# Reading the interface of a minibinder for glutathione S-transferase

The target is a bacterial glutathione S-transferase.

Target sequence: MSKIYHIIKAQDWKEAQKVGTYAPESLKNEGFIHFSKADQILGVANSFYKNQNDLLILRVDPDKLKAELKIEPPLEAPMSGVLFPHLYGELNLDAVEGSVNFTMNEDGLFELPADLIG

Starting binder sequence: SIPYFDFSAGKSLSPKDVVELLHSIASQFATELERLLKNGEVKEDKNVEKARRIIKERSRKANEPKEDPLEYHKLARETRDDLAEVFKKIKAQ

A model of the two together, with the target as the first chain:
């Protein structure tokens, strides 16, 4: 299965590494962690992360996930034909292949990092 | 502007926001059902009746207070899944 991606604050990633697992607020409130396919990253970033700094993108191997991953429609557009990866449990960190800095350019637009794919 | 991508930038939706989202899900399916019927693409049958019943009952259930915010999201996801399933049957007529 192709790699999946997660946008995270660098501070939250540092804390997850100290604790040994990543369990964001969405687990408590929605029951899953939001992920993106490669071609979904910029849409998510420009919709929800504008004007945020100190972001990373985590590249994750879905075959190493311990919790259940579902590829399912978004609630906001259930009939769109678009599917997003949702992880129904904590992110085990041995599934994370790498992290890369994620920044806006001079025009305030996010661009995919050159080293995203690895 | 770009519509939401199933992601709320890591912030929790309030119970009110999730109820509104559920109503939006139901409305989108209801709108598509009426379009299919008016255009003659599908006919009234037991699955159309079931879809209408799901829409009505889940919209009412969403307004019932729940202690755990996960219950609102679970209801919204179940509504999406149940309507998608019955729509497969409607379109297969």
């Amino acid at each position: 299965m192709s790699k999946i991606y997660h946008i995270i604050k660098a501070q939250d990633w540092k804390e997850a590494q100290k604790v040994g697992t990543y369990a964001p607020e969405s687990l408590k409130n929605e029951g899953f962690i939001h992920f993106s396919k490669a071609d979904q990253i910029l849409g998510v970033a420009n919709s929800f992360y504008k004007n945020q700094n100190d972001l990373l993108i985590l590249r994750v191997d879905p075959d190493k996930l311990k919790a259940e991953l579902k590829i399912e429609p978004p609630l906001e557009a259930p009939m769109s034909g678009v599917l997003f990866p949702h992880l129904y449990g904590e992110l085990n960190l041995d599934a994370v292949e790498g992290s890369v800095n994620f920044t806006m350019n001079e025009d305030g637009l996010f661009e995919l990092p050159a080293d995203l794919i690895g | 502007s770009i519509p939401y991508f199933d992601f709320s930038a890591g912030k929790s939706l309030s119970p009110k926001d999730v109820v509104e989202l559920l109503h939006s899900i139901a409305s989108q399916f209801a709108t598509e059902l009426e379009r299919l019927l008016k255009n003659g693409e599908v006919k009234e049958d037991k699955n159309v009746e079931k879809a209408r019943r799901i829409i009505k009952e889940r919209s009412r259930k969403a307004n019932e207070p729940k202690e755990d915010p996960l219950e609102y999201h679970k209801l919204a996801r179940e509504t999406r899944d149940d309507l998608a399933e019955v729509f497969k049957k409607i379109k297969a007529q």

Every structure and binding outcome here is computed by a model, not measured.

## The N-terminal loop and the helices alongside it

What happens when the starting binder, our template, takes the mutations Asp6 to Asn and Phe29 to Val?

Prediction: The pair is predicted to be very damaging. In the template, the loop residue Asp6 hydrogen-bonds to target His86, while Phe29 in helix 1 rests against target Pro78 and Met79. With the charge and the ring both removed, the binder cannot be placed reliably, and either mutation could be responsible.

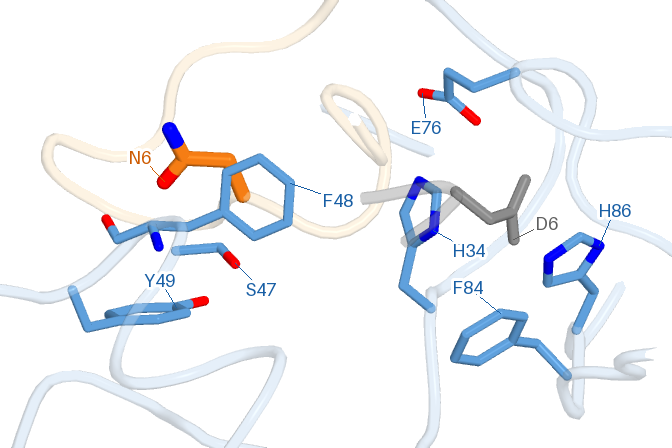
Asp6 to Asn, overlaid on the template's pose near target His34, Glu76 and His86, with the old side chain gray, the new one orange and the target's residues blue. Only one of the repeated predictions is pictured each time, with dashes for its possible hydrogen bonds; a bond that most other predictions lack is treated as absent in the text.

How does the template respond to Tyr4 to Asp, in the same loop?

Prediction: This design is predicted to bind far worse, with no dependable binding arrangement. Tyr4 only grazes target Phe48, so its contacts do not explain the result. An added negative charge may be unwelcome at a site that already has several glutamates.

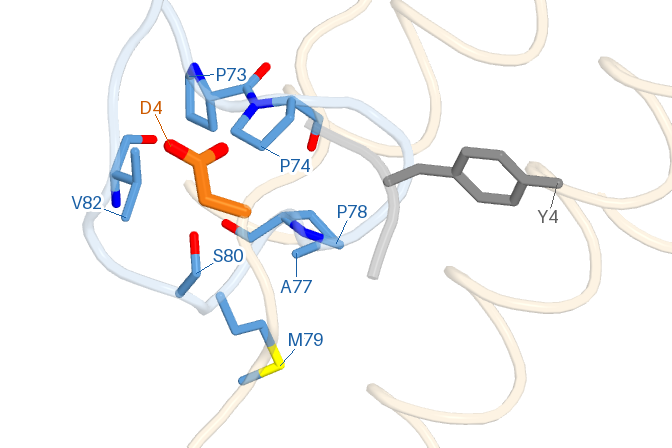
Tyr4 to Asp, overlaid on the template's pose, with target Ala77, Pro78 and Met79.

What about Tyr4 to Lys, together with Leu70 to Met in helix 3?

Prediction: These mutations are predicted to be harmless but no improvement, so the template stays. Lys4 brushes target Phe48 as the tyrosine does, which suggests that a ring is not required here. Leu70 lies against target Lys28, Asn29 and Glu30, whereas Met70 keeps only the asparagine contact.

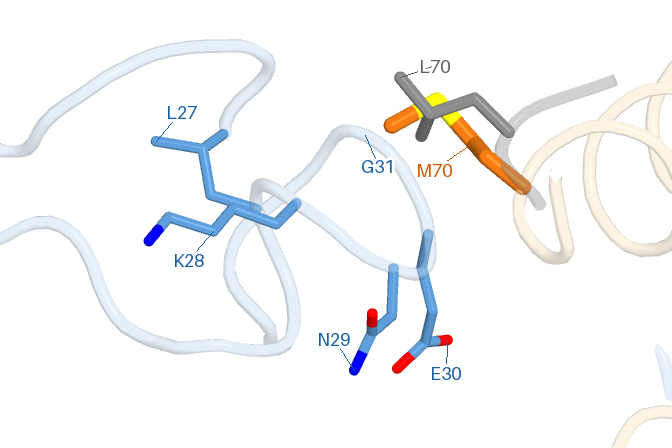
Leu70 to Met beside target Lys28, Asn29 and Glu30.

What follows from reversing a charge in helix 3 with Arg77 to Glu?

Prediction: Affinity is expected to fall sharply. Arg77 hydrogen-bonds to the backbone of target Glu30 and lies along target Phe32, Leu75 and Tyr88. Glutamate is shorter, cannot donate that bond and brings negative charge to an acidic area, which may be why no convincing complex emerges.

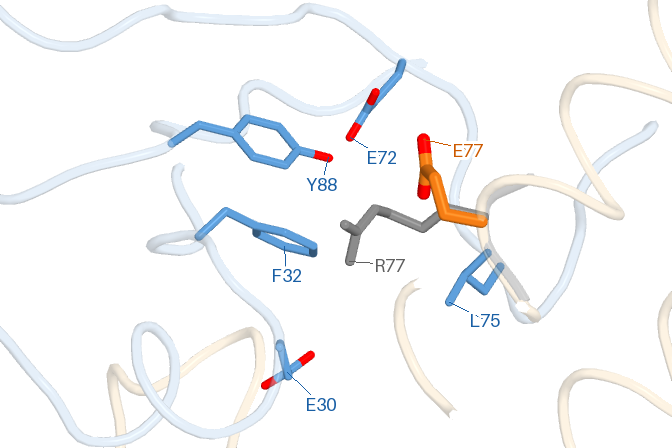
Arg77 to Glu, overlaid on the template's pose, with target Glu30, Phe32, Glu72 and Tyr88.

How does a design with Phe7 to Tyr, His73 to Arg and Ala76 to Gln fare?

Prediction: It is predicted to bind worse. In helix 3, Arg73 gains a salt bridge to target Glu30 but drops histidine's contact with target Asn29, and position 76 still touches target Leu75. Tyr7, like Phe7, only skims the surface. Elsewhere, binder Asp6 loses its backbone hydrogen bond to target Glu76, and binder Ala9 and Ile25 lose packing, which may outweigh the new bridge.

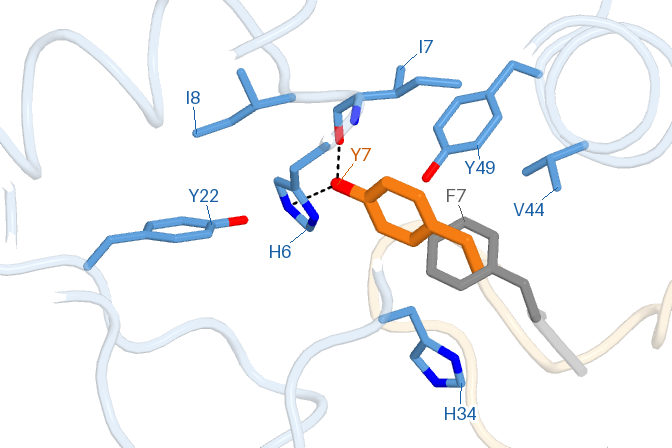
Phe7 to Tyr with target His34, Val44 and Tyr49.

What do two larger side chains do, Ala9 to Lys in the loop and Leu21 to Phe in helix 1?

Prediction: They bring a large predicted loss. Ala9 sits against target Phe48, and Leu21 against target Leu75 and Glu76. Either replacement might crowd its site, but the design yields no trustworthy structure in which to check.

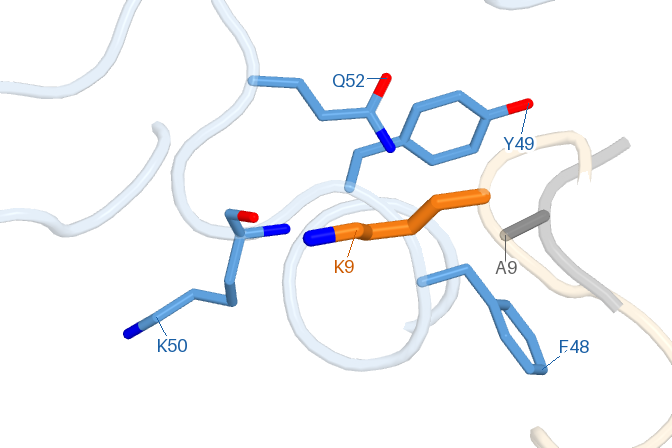
Ala9 to Lys, overlaid on the template's pose, near target Phe48 and Tyr49.

Where do Phe7 to Met and Leu70 to Asn leave the binder?

Prediction: The pair is predicted to be tolerated, with little change, and is not carried forward. Flexible Met7 engages more than the ring does, touching target Glu76 and making a backbone hydrogen bond to target His34. Polar Asn70 largely withdraws from target Lys28, Asn29 and Glu30, and binder Ala76 leaves target Leu75. These effects may cancel.

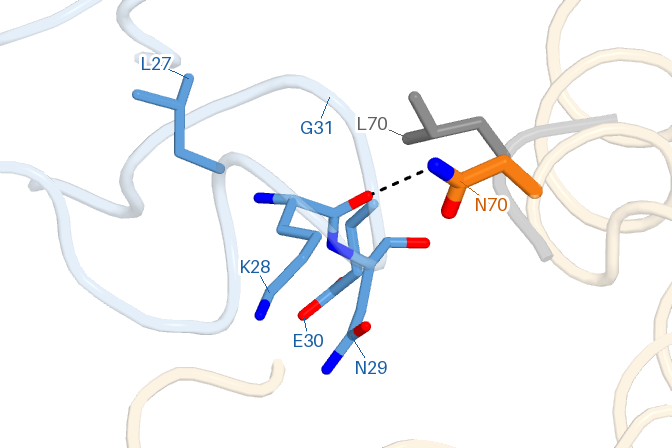
Leu70 to Asn beside target Lys28, Asn29 and Glu30.

What is the effect of Leu21 to Ile with Arg80 to Ser?

Prediction: Together they are expected to reduce affinity. Ile21 keeps leucine's contacts with target Leu75 and Glu76, so suspicion falls on position 80 in helix 3. There, arginine forms a salt bridge with target Glu72, hydrogen-bonds to the backbone of target Pro73 and leans on target Leu75 and Pro78. Little Ser80 scarcely reaches the target. Binder Arg77 takes over the salt bridge but gives up its own contacts with target Glu30 and Tyr88.

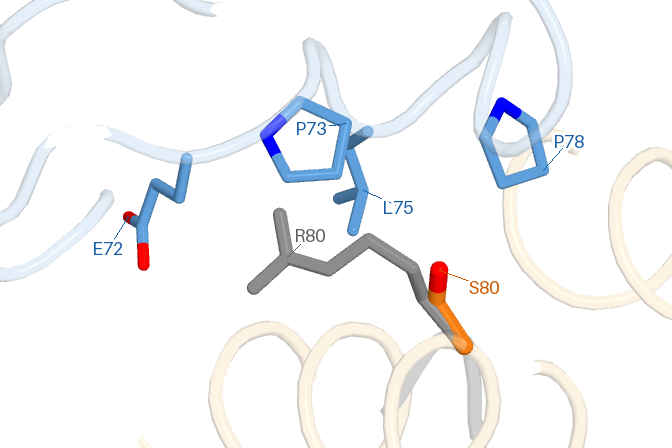
Arg80 to Ser with target Glu72, Pro73, Leu75 and Pro78.

## The binder's phenylalanines

What if Phe5 to Leu, Phe7 to Trp and Arg77 to His come together?

Prediction: The combination is predicted to be very harmful, leaving the binder's position uncertain. In the template, Phe5 covers target Ser47 and Phe48, while Phe7 makes only glancing contact. Histidine probably cannot match the reach of Arg77 to the backbone of target Glu30. That fits the result with glutamate at position 77, though the loop mutations may also contribute.

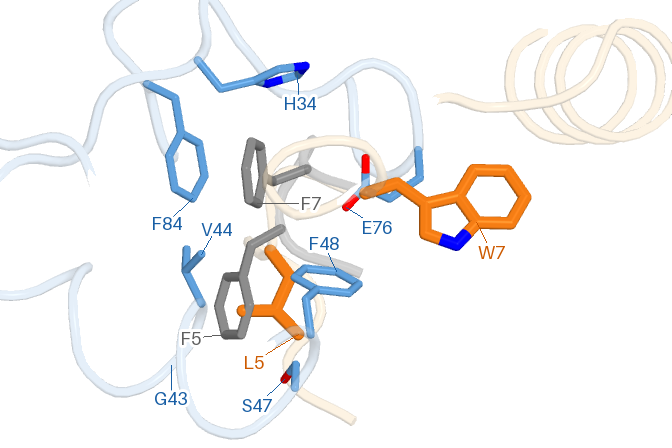
Phe5 to Leu and Phe7 to Trp with target His34, Ser47, Phe48 and Glu76.

And what if the loop takes Pro3 to Tyr and Phe7 to Leu?

Prediction: This design is predicted to bind better and becomes the template. Where Phe7 merely brushes target Phe48 and Glu76, Leu7 settles against that glutamate and makes a backbone hydrogen bond to it. Tyr3 has no lasting contact, lacking even proline's light touch on target Ser47. A better fit of the smaller leucine is the likelier cause, although neither mutation is tested alone.

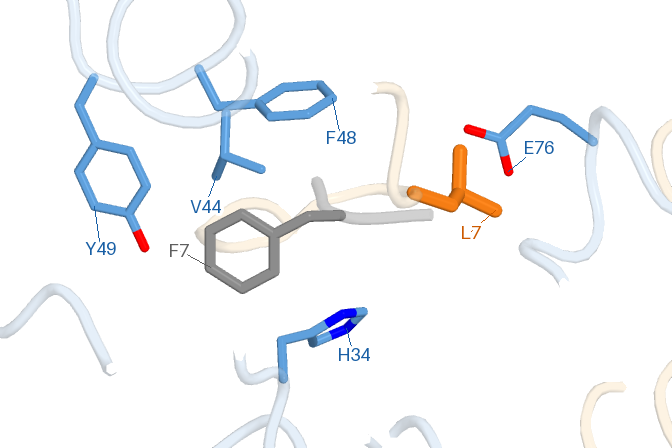
Phe7 to Leu with target His34, Phe48 and Glu76.

How does this template handle Phe5 to Glu, Lys56 to Ser and Ser59 to Ala?

Prediction: The result is a predicted loss. Positions 56 and 59, in helix 2, make no consistent target contact before or after. Phe5 now lies against target Phe48 and Glu76, whereas Glu5 touches target His34 and makes a backbone hydrogen bond to target Glu76. Binder Asp6 loses its bond to target His86, and binder Leu7 its packing, so trading the ring for an acid may unsettle the loop.

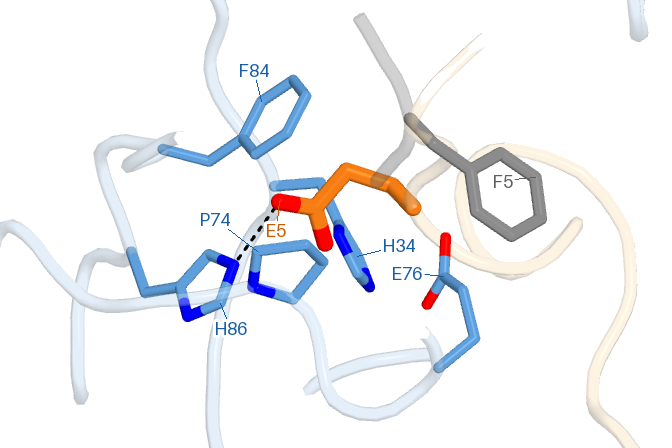
Phe5 to Glu, with the old binder overlaid on the new pose, near target His34, Glu76 and His86.

What does Phe29 to Leu do by itself?

Prediction: It is predicted to be severely damaging, and the binder finds no reliable placement. Phe29 covers target Pro78 and Met79, and both proline and methionine pair well with aromatic rings. Leucine is hydrophobic too, so the ring's size and flat face probably matter here.

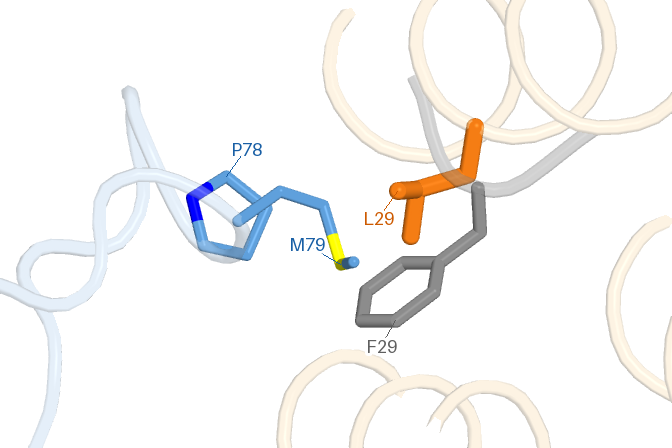
Phe29 to Leu beside target Pro78 and Met79.

## Around target Asn29

What comes of three loop mutations, Tyr3 to Pro, Ser12 to Lys and Asp68 to Thr?

Prediction: They are expected to enhance affinity, and all three pass into the template. Positions 3 and 68 have no stable target contact in either design. Lys12 gives up serine's hydrogen bond to target Asn29 and only grazes that residue and target Glu25. However, binder Pro69 now touches the asparagine, and binder Leu70 bonds to it backbone to backbone. The start of helix 3 may be better seated, though no single mutation can be credited.

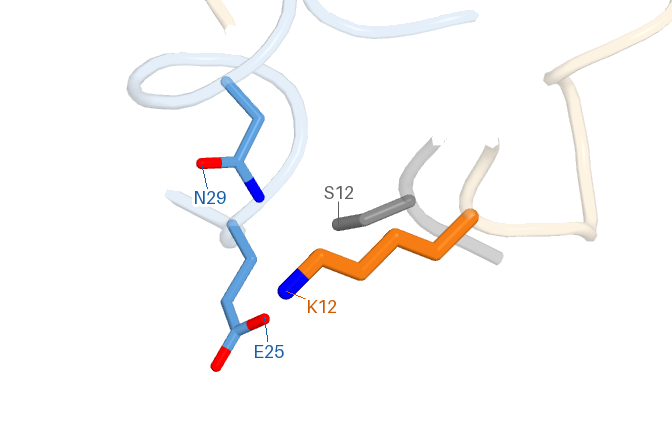
Ser12 to Lys near target Glu25 and Asn29.

What about Pro69 to Leu, at the start of helix 3?

Prediction: This mutation is predicted to be helpful and is carried forward. Both side chains rest on target Asn29, and farther away binder Ala9 picks up contact with target Phe48. Leucine frees the backbone from proline's ring and may let the binder settle more closely, but the local contacts alone do not explain the gain.

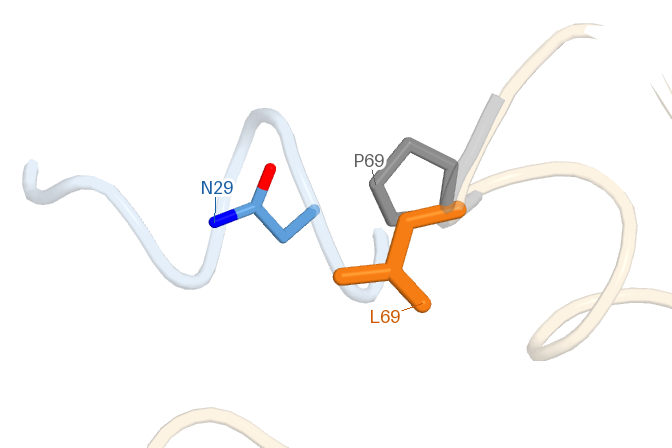
Pro69 to Leu beside target Asn29.

## Along the target loop from Pro73 to Met79

How do His73 to Met and Arg80 to Lys compare with the template?

Prediction: The design is predicted to bind much worse. Met73 touches target Glu30 as histidine does. Lys80 keeps the salt bridge to target Glu72 but loses arginine's packing and hydrogen bond at target Pro73, and binder Arg77 loses a hydrogen bond to target Tyr88. Charge alone seems insufficient at position 80, where arginine's branched tip can serve two partners, though Met73 may share the blame.

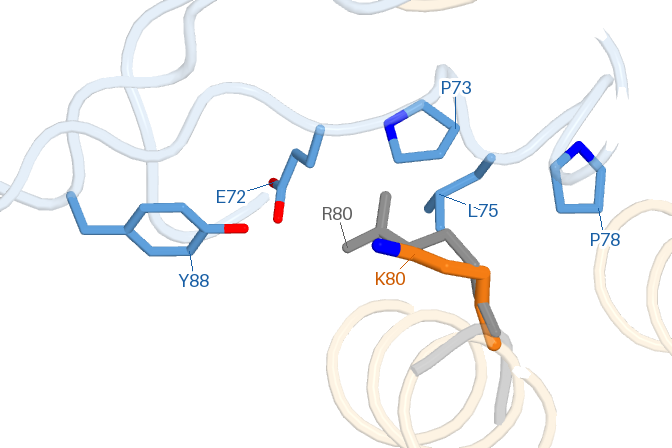
Arg80 to Lys with target Glu72, Pro73, Leu75 and Pro78.

What happens with Ile2 to Ser in the loop and Gln28 to Trp in helix 1?

Prediction: These mutations are predicted to be harmful. Position 2 goes from no regular contact to a faint one with target Val82. Gln28 hydrogen-bonds to the backbone of target Glu76 and touches target Pro78. Bulky Trp28 exchanges both for contact with target Met79, which binder Glu32 loses, apparently a poor trade.

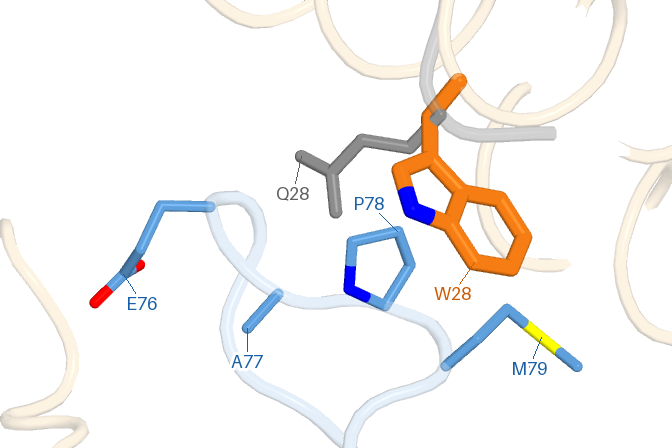
Gln28 to Trp with target Glu76, Pro78 and Met79.

And with Gln28 to Met, Leu69 to Lys and His73 to Tyr?

Prediction: This set is expected to reduce affinity. Met28 stays against target Pro78 but cannot donate glutamine's hydrogen bond. Lys69 still meets target Asn29, and Tyr73 keeps target Glu30 while adding target Leu75. Binder Ser8 loses a backbone bond to target His34, and binder Ala9 leaves target Phe48. Both replacements of Gln28 remove the same bond, which suggests that it matters, although neither is isolated.

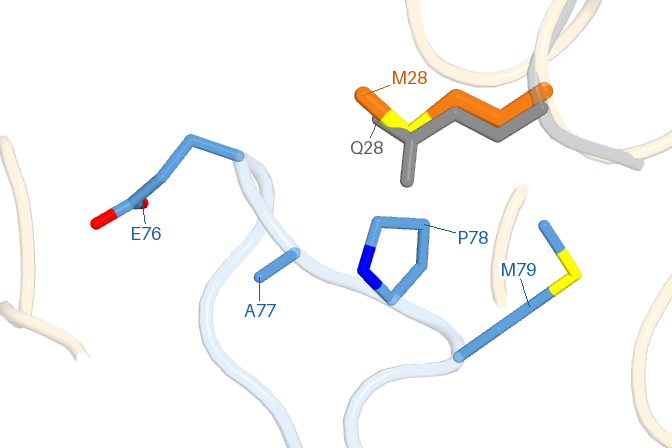
Gln28 to Met with target Glu76, Ala77 and Pro78.

How does the N-terminal loop take Tyr4 to Asn and Gly10 to Leu?

Prediction: The predicted loss is large, and no credible complex forms. In this template, Tyr4 rests on target Ala77, while Gly10 lightly touches target Phe48 and Tyr49. Asparagine might forfeit that packing, or leucine might crowd a spot suited to glycine.

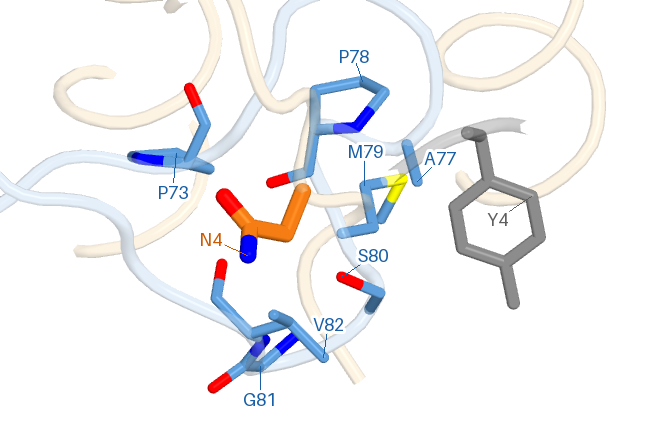
Tyr4 to Asn, overlaid on the template's pose, with target Ala77, Pro78 and Met79.

## The whole interface

The best design is the template produced by Pro69 to Leu, which also carries Phe7 to Leu, Ser12 to Lys and Asp68 to Thr, with position 3 back at proline. It is predicted to bind far better than the start, and its interface is modelled with confidence.

Final binder sequence: SIPYFDLSAGKKLSPKDVVELLHSIASQFATELERLLKNGEVKEDKNVEKARRIIKERSRKANEPKETLLEYHKLARETRDDLAEVFKKIKAQ

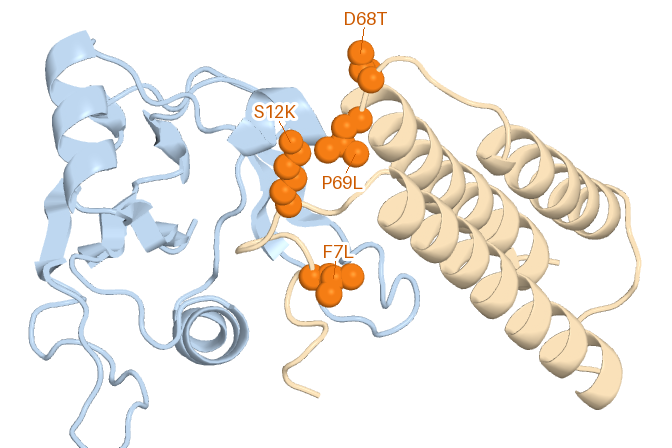
The final complex, with the target pale blue, the binder pale orange and side chains that differ from the start as orange spheres.

What does this target want from a binder? The predictions favor nonpolar cover for target Leu75, Pro78 and Met79, supplied by binder Leu21, Ile25, Ala76, Phe87 and an aromatic ring at position 29. Around that patch they favor side chains that donate hydrogen bonds to the target's backbone: binder Gln28, Arg77 and Arg80, the last also pairing with target Glu72.

In the binder's loop, the favored arrangement keeps Phe5, has Asp6 bonded to target His34 and His86, sets Leu7 against target Glu76 and leaves positions 9 and 10 small. At the start of helix 3, it has leucine at position 69 and a backbone bond from position 70 to target Asn29.

The clearest predicted liabilities, each tested alone, are aspartate at binder position 4, leucine at 29 and glutamate at 77. Combined mutations also argue, less directly, against replacing binder Asp6, Gln28 or Arg80, even with a side chain of similar size or charge.